The target is an ABC-type transport auxiliary lipoprotein component domain-containing protein from Succinatimonas, possibly a single domain of it: MIKFYITLICAILTFGCTSSNEQRYSLVEDLSISAVSENLYKVNLNISGVSDSGGIILQTSEVTVNEALSNRWSFDLGDQLTVLLKDALYKNKVSTDYSFDVLVYRFQGSYLGEAQAAALFVVKNKNDKIILNKDFTAVKDLTKDGYAELVLKLKEAWQDITLKAIDSLP

The starting design is a 68-residue minibinder: SPLPEGNPPPKSLAEWAEENGVEMEDILAIFEELGVPVHPDDPDTPIVMGKKSQKRFGEELEELVENN

Here is the predicted structure of the unmutated complex.
Amino acid sequence: MIKFYITLICAILTFGCTSSNEQRYSLVEDLSISAVSENLYKVNLNISGVSDSGGIILQTSEVTVNEALSNRWSFDLGDQLTVLLKDALYKNKVSTDYSFDVLVYRFQGSYLGEAQAAALFVVKNKNDKIILNKDFTAVKDLTKDGYAELVLKLKEAWQDITLKAIDSLP
Amino acid sequence: SPLPEGNPPPKSLAEWAEENGVEMEDILAIFEELGVPVHPDDPDTPIVMGKKSQKRFGEELEELVENN
């Protein structure tokens, strides 16, 4: 009887020792990102469809999405996209008098093997006049497998969107 | 069911196995052969594939199902 209890206890402890496969991903660990840009630009960015859990979103069909609960953003995705946008504005010498209202309505992996980003940019000048009101999209093929590749391609898609928006400014 | 070439959705090990009537171990073996990163202790996380692996997974899955 004691030998059976010891074997069972060891088996239970063995199963209970499996490590969590939770991964957290950052878009902003790039050393080239300018810290100066954070205080220069007025950006209000919102993301539709972001879950409270911060999981990476995957489109699983034409009409369904799923959240990857074991693969999450390292911190608020909106804050990360804002950091990247402000850095791009700074490096492209965009006027600090402009205000940016951005709605990110797609930021996901897809069943098509793609990273997909889409956002609406409403930009106003110092006189509160709308100088841009346009949506931009970018799609990047996943050329490797896994969530790290998806995150890299999502970052590249966001960079494409931000450059398209900057190029559309007067 | 087997998917068109290049379009397997990001499903979990458990979903792939249940929907195709096969064992999770057999699905995992396909992903391991393809070099797709999968944690065997996480059967519910959707598996992300690039377009090349999507094509090959579709072919391997069809073969697995036909031989099951």

The site includes the target's strand residues L58 and T60, its loops around Y111 and D145, and its helical residues Y147 and L150. The binder meets this surface mainly through loops and the start of its third helix. All structures and binding effects described here are computed, not measured.

## Candidate 1

As for D to S at position 41 with K to A at position 51, the binder is predicted to end up binding far worse. Binder D41, in a loop, has no stable contact, whereas K51, in helix 3, forms salt bridges with target E114 and D141. The candidate cannot be placed reliably on the target. Losing the positive charge is a plausible cause, though neither replacement is tested alone.

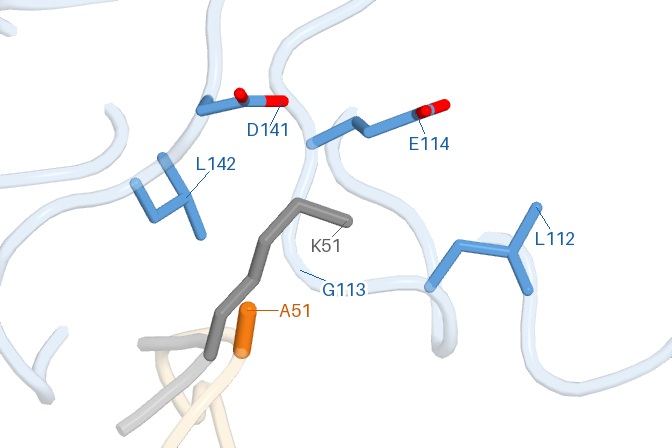
K to A at position 51 near target L112, E114, D141 and L142, with the old side chain gray, the new one orange and target residues blue. Dashes in these pictures mark polar contacts in a single prediction; the discussion ignores those that don't recur across predictions.

## Candidate 2

Following D to L at position 42 and G to Y at position 50, the complex shows severely impaired predicted binding. Binder loop residue D42 originally hydrogen bonds to target S70, and the G50 backbone to target K144 and D145. No dependable binding mode remains. Leucine cannot make a side-chain hydrogen bond, and tyrosine may fit poorly, so either could be responsible.

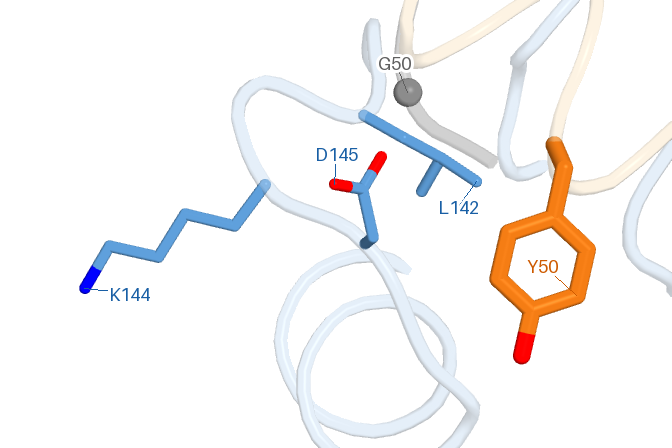
G to Y at position 50, overlaid on the earlier pose beside target L142, K144 and D145.

## Candidate 3

Introduced into this binder, N to F at position 7 and D to E at position 41 are a major setback for predicted binding. Of these loop residues, only N7 starts with a steady contact, against target L112. The candidate's placement is uncertain, and that contact alone does not explain the loss.

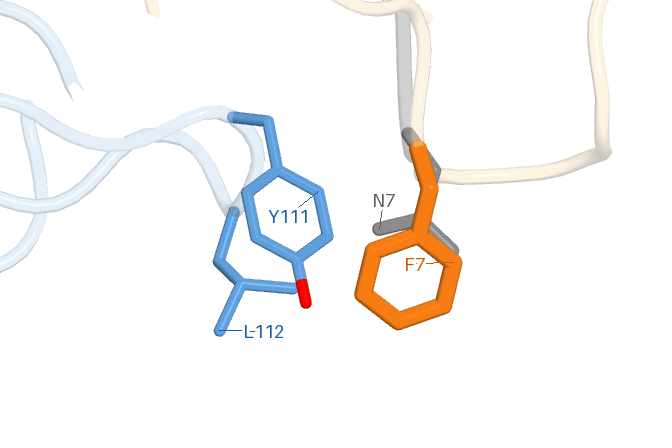
N to F at position 7 beside target Y111 and L112.

## Candidate 4

As for V to Y at position 36, the binder is expected to bind far worse. Binder V36 rests against target D145 from a loop, and with tyrosine no convincing complex emerges. The space probably suits a compact side chain better than a large ring.

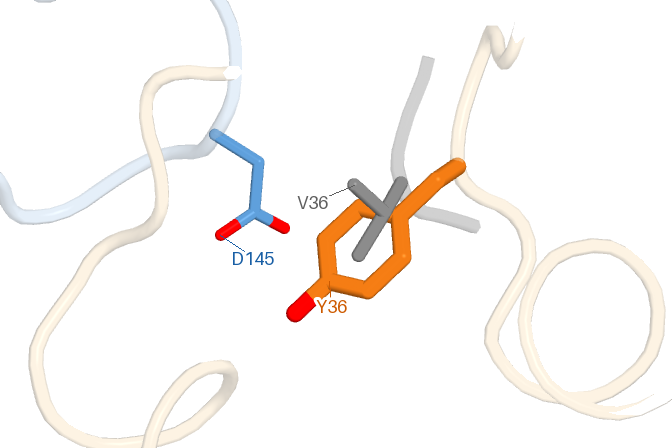
V to Y at position 36, overlaid on the earlier pose beside target D145.

## Candidate 5

Following G to R at position 35, the complex shows essentially unchanged predicted binding. The binder's loop glycine only grazes target D145, and arginine finds no lasting partner despite that nearby negative charge. Binder P46 gains contact with target N66, but the replacement is not kept.

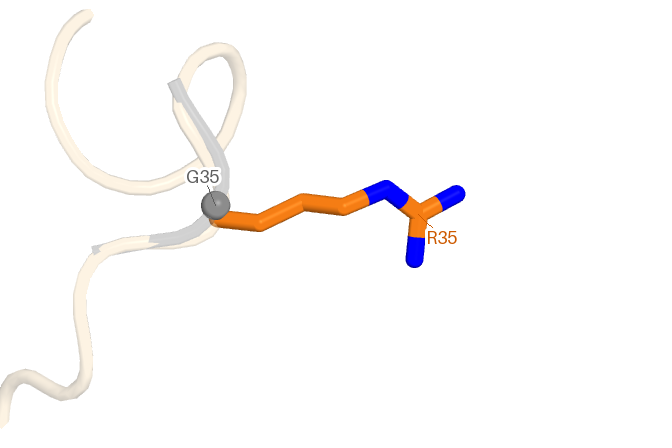
G to R at position 35, with no target residue close enough to draw.

## Candidate 6

Introduced together, P to V at position 9 and M to I at position 49 are a setback for predicted binding. Both loop positions touch the target only lightly, before and after. However, hydrogen bonds disappear from binder G50, K51 and Q54 to the backbones of target K144, L112 and Y111, respectively. Branched isoleucine may shift the neighbouring backbone, although its effect is not isolated.

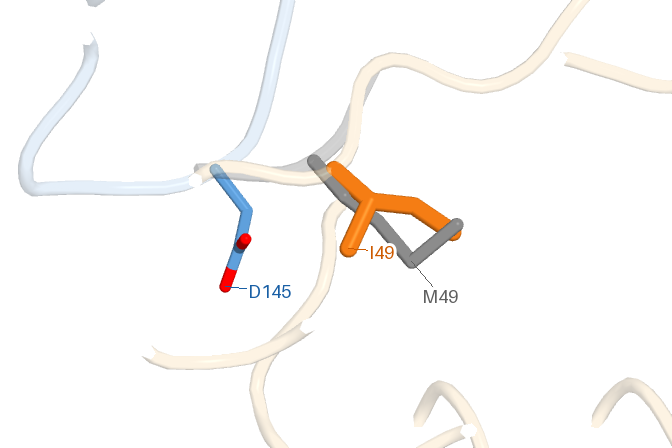
M to I at position 49 near target D145.

## Candidate 7

As for G to D at position 50, the binder ends up with far worse predicted binding. Glycine's backbone bonds to target K144 and D145, while the aspartate candidate has no reliable placement. Repulsion between the new carboxylate and target D145 is a reasonable explanation.

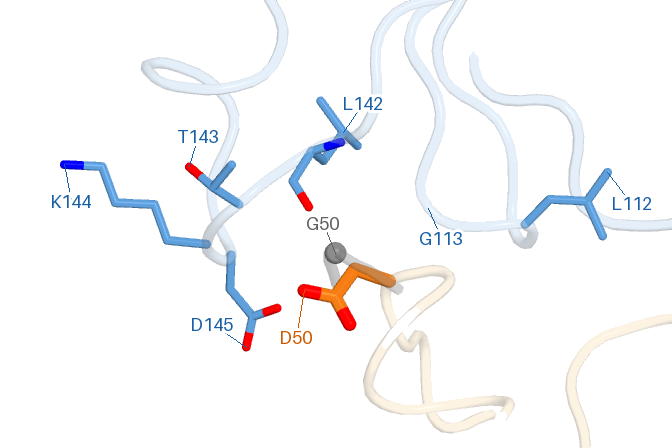
G to D at position 50 near target L112, G113 and L142 through D145.

## Candidate 8

Following P to V at position 9 and V to A at position 48, the modelled complex shows impaired binding. Binder loop residue V48 nestles among target L58, G146, Y147 and L150. Alanine keeps the backbone hydrogen bond to target G146 but reaches neither leucine, and binder P10 and P46 also lose target L58. Reduced hydrophobic packing probably outweighs new contacts such as binder V9 against target T60. The starting design remains the running best.

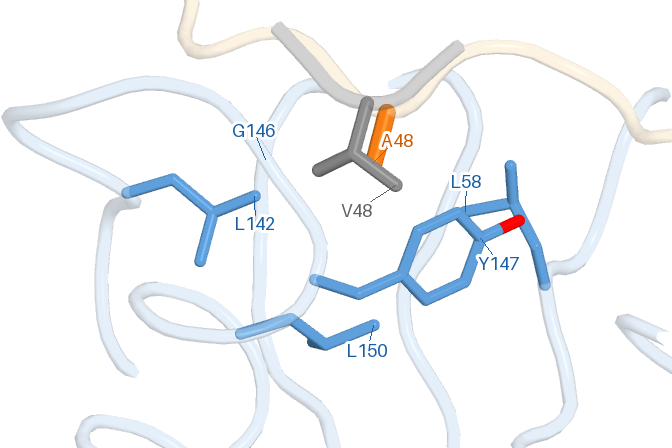
V to A at position 48 among target L58, G146, Y147 and L150.

## Candidate 9

Introduced into this binder, P to L at position 10 and G to F at position 50 are an improvement for predicted binding. Unlike proline, leucine has a backbone NH, and binder L10 gains a backbone hydrogen bond with target strand residue T60. Binder F50 lies along target L142, T143, K144 and D145, covering surface that glycine cannot.

Some contacts are lost, including the backbone bond to target K144 and binder K51's hydrogen bonds to target L112 and L142. Either loop replacement could supply the net gain, and both enter the running best.

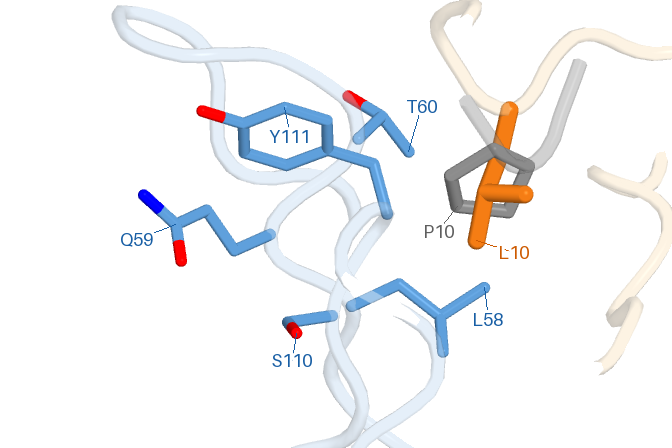
P to L at position 10 beside target L58, T60 and Y111.

## Candidate 10

As for L to H at position 10 with P to M at position 46, the binder is predicted to bind far worse. Binder H10 loses leucine's hold on target T60 and Y111, and N7 slips off target L112. Binder loop residue M46 gives up target A68 but retains target L58 and the backbone bond to target Y147. This suggests that the more polar histidine is the greater problem.

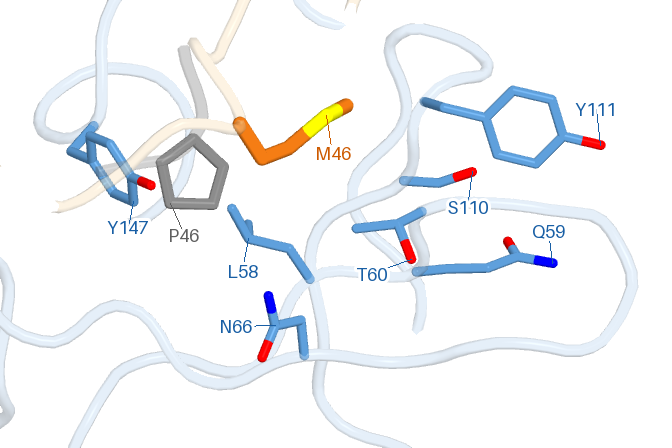
P to M at position 46 near target L58, T60, N66 and Y147.

## Candidate 11

Following E to K at position 63, the complex shows improved predicted binding. This helix 3 position makes no persistent target contact with either residue, so contacts do not explain the gain. Reversing the charge might affect the helix or longer-range electrostatics. K63 joins the running best.

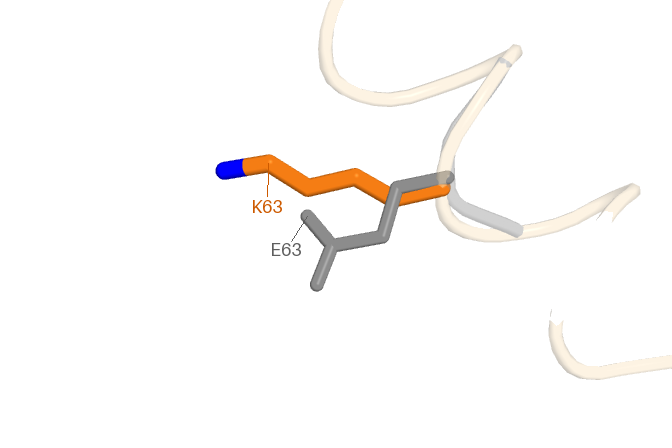
E to K at position 63, with the old binder overlaid on the new pose and no target residue close enough to draw.

## Candidate 12

Introduced together, N to E at position 7 and V to I at position 36 set predicted binding back. Binder N7 only brushes target Y111 in the running best, whereas E7 lies against target Y111 and L112. Binder I36 keeps valine's contact with target D145. The cost may come from placing a charge beside hydrophobic side chains, or from isoleucine's extra bulk.

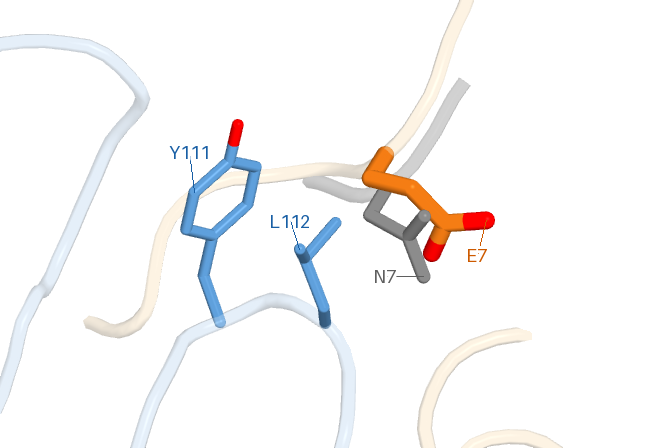
N to E at position 7 beside target Y111 and L112.

## Candidate 13

As for P to W at position 46 with V to M at position 48, computed binding ends up far worse. Binder P46 and V48 both sit against target L58 beforehand, and no trustworthy arrangement is found afterwards. Enlarging both may overcrowd this patch.

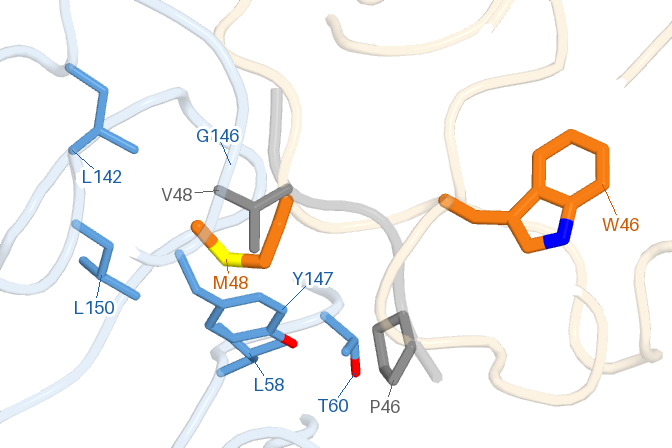
P to W at position 46 and V to M at position 48 near target L58, T60, Y147 and L150.

## Candidate 14

Following W to Y at position 16 and H to N at position 39, the modelled complex shows improved binding. Position 16, in helix 1, has no steady target contact before or after, and loop residue N39 gains only a glancing one with target N21. Binder L10 picks up target L58, while P46 exchanges it for target N66. The benefit may be indirect and cannot be assigned to either replacement. Both pass into the running best.

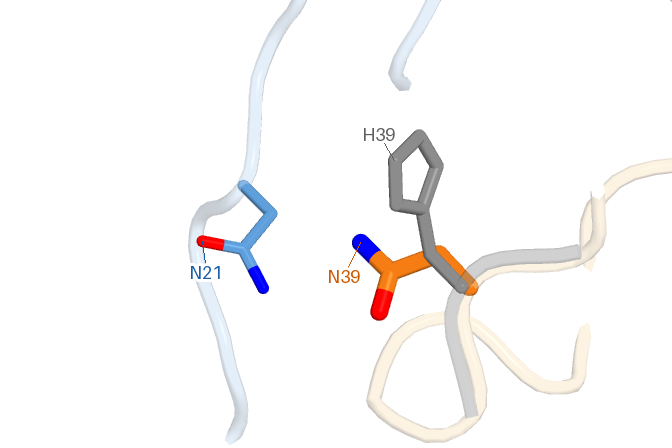
H to N at position 39 near target N21.

## Candidate 15

Introduced into this binder, L to P at position 10 and D to L at position 41 are a setback for expected binding. Proline preserves packing with target L58, T60 and Y111 but forfeits the backbone bond to T60, and binder N7 and P9 lose contacts too. Binder L41 gains a backbone bond to target N21. The result supports a role for position 10's backbone NH without isolating it.

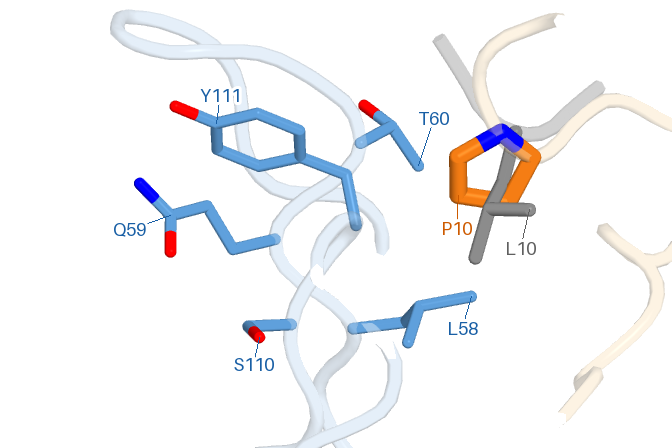
L to P at position 10 beside target L58, T60 and Y111.

## Candidate 16

As for T to H at position 45 with M to H at position 49, the binder is predicted to end up binding far worse. In the running best, loop residue T45 leans on target Y147, and M49 skims target G113, L142 and D145. The candidate has no well-defined placement, perhaps because one or both rings disturb this loop.

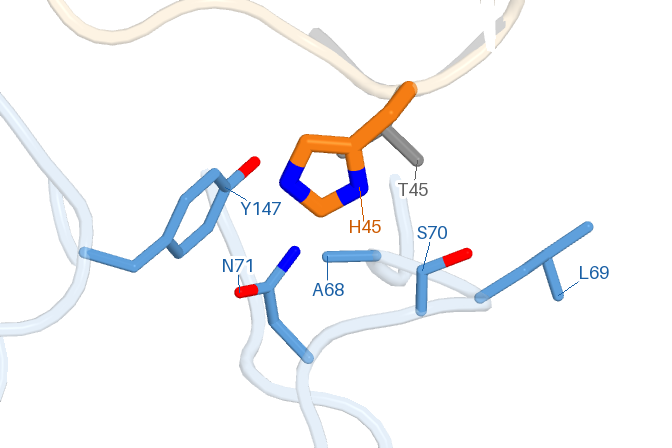
T to H at position 45, overlaid on the earlier pose near target A68, S70, N71 and Y147.

## Candidate 17

Following T to S at position 45 and V to K at position 48, the complex shows greatly impaired predicted binding. Both original binder residues touch target Y147, and the candidate cannot be positioned with confidence. Lysine's charge probably suits target L58 and L150 poorly, though losing threonine's methyl group may contribute.

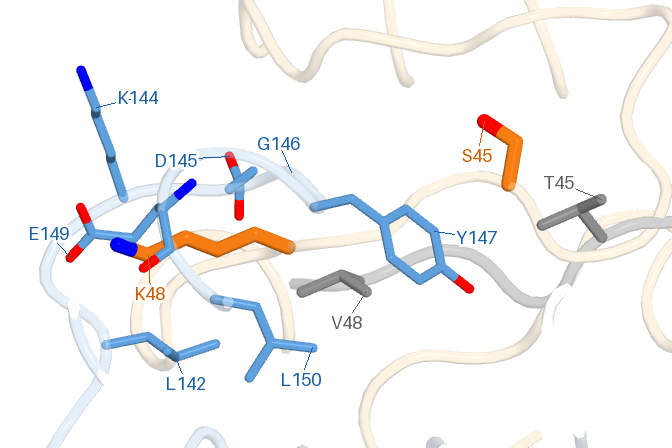
T to S at position 45 and V to K at position 48, overlaid on the earlier pose near target G146, Y147 and L150.

## Final design and target preferences

Candidate 14 is the best overall: SPLPEGNPPLKSLAEYAEENGVEMEDILAIFEELGVPVNPDDPDTPIVMFKKSQKRFGEELEKLVENN

It carries the new residues L10, Y16, N39, F50 and K63. Its interface is modelled with confidence, and its predicted binding is far better than that of the starting design.

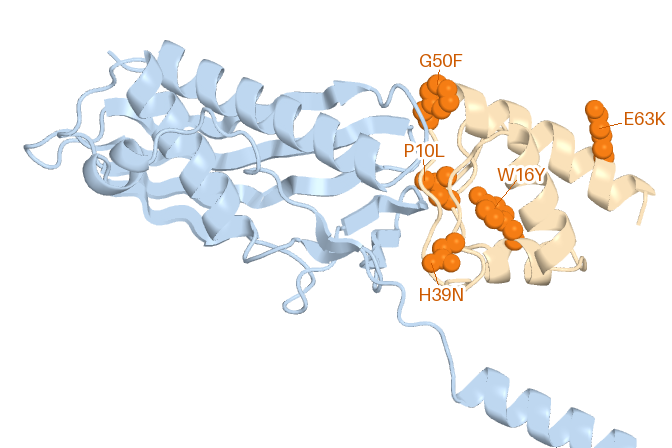
The final complex, with the target pale blue, the binder pale orange and side chains that differ from the start as orange spheres.

The predictions favor binder loops that combine backbone hydrogen bonds with closely fitted hydrophobic side chains. Valine at position 48 fits among target L58, Y147 and L150, leucine at position 10 bonds to the backbone of target T60, and phenylalanine at position 50 covers target L142 through D145. Compact binder residues V36, T45 and P46 flank these contacts. Polar support comes from positively charged binder K51 with target D141, and from binder D42, S53 and Q54 hydrogen bonding to target S70, D145 and Y111, respectively. Lysine at binder position 63 is also favored, without direct contact.

The predictions most clearly disfavor aspartate at binder position 50 and tyrosine at position 36, both beside target D145. Paired replacements also argue, less conclusively, against shrinking, enlarging or charging position 48, placing proline or histidine at position 10, and removing the charge at position 51.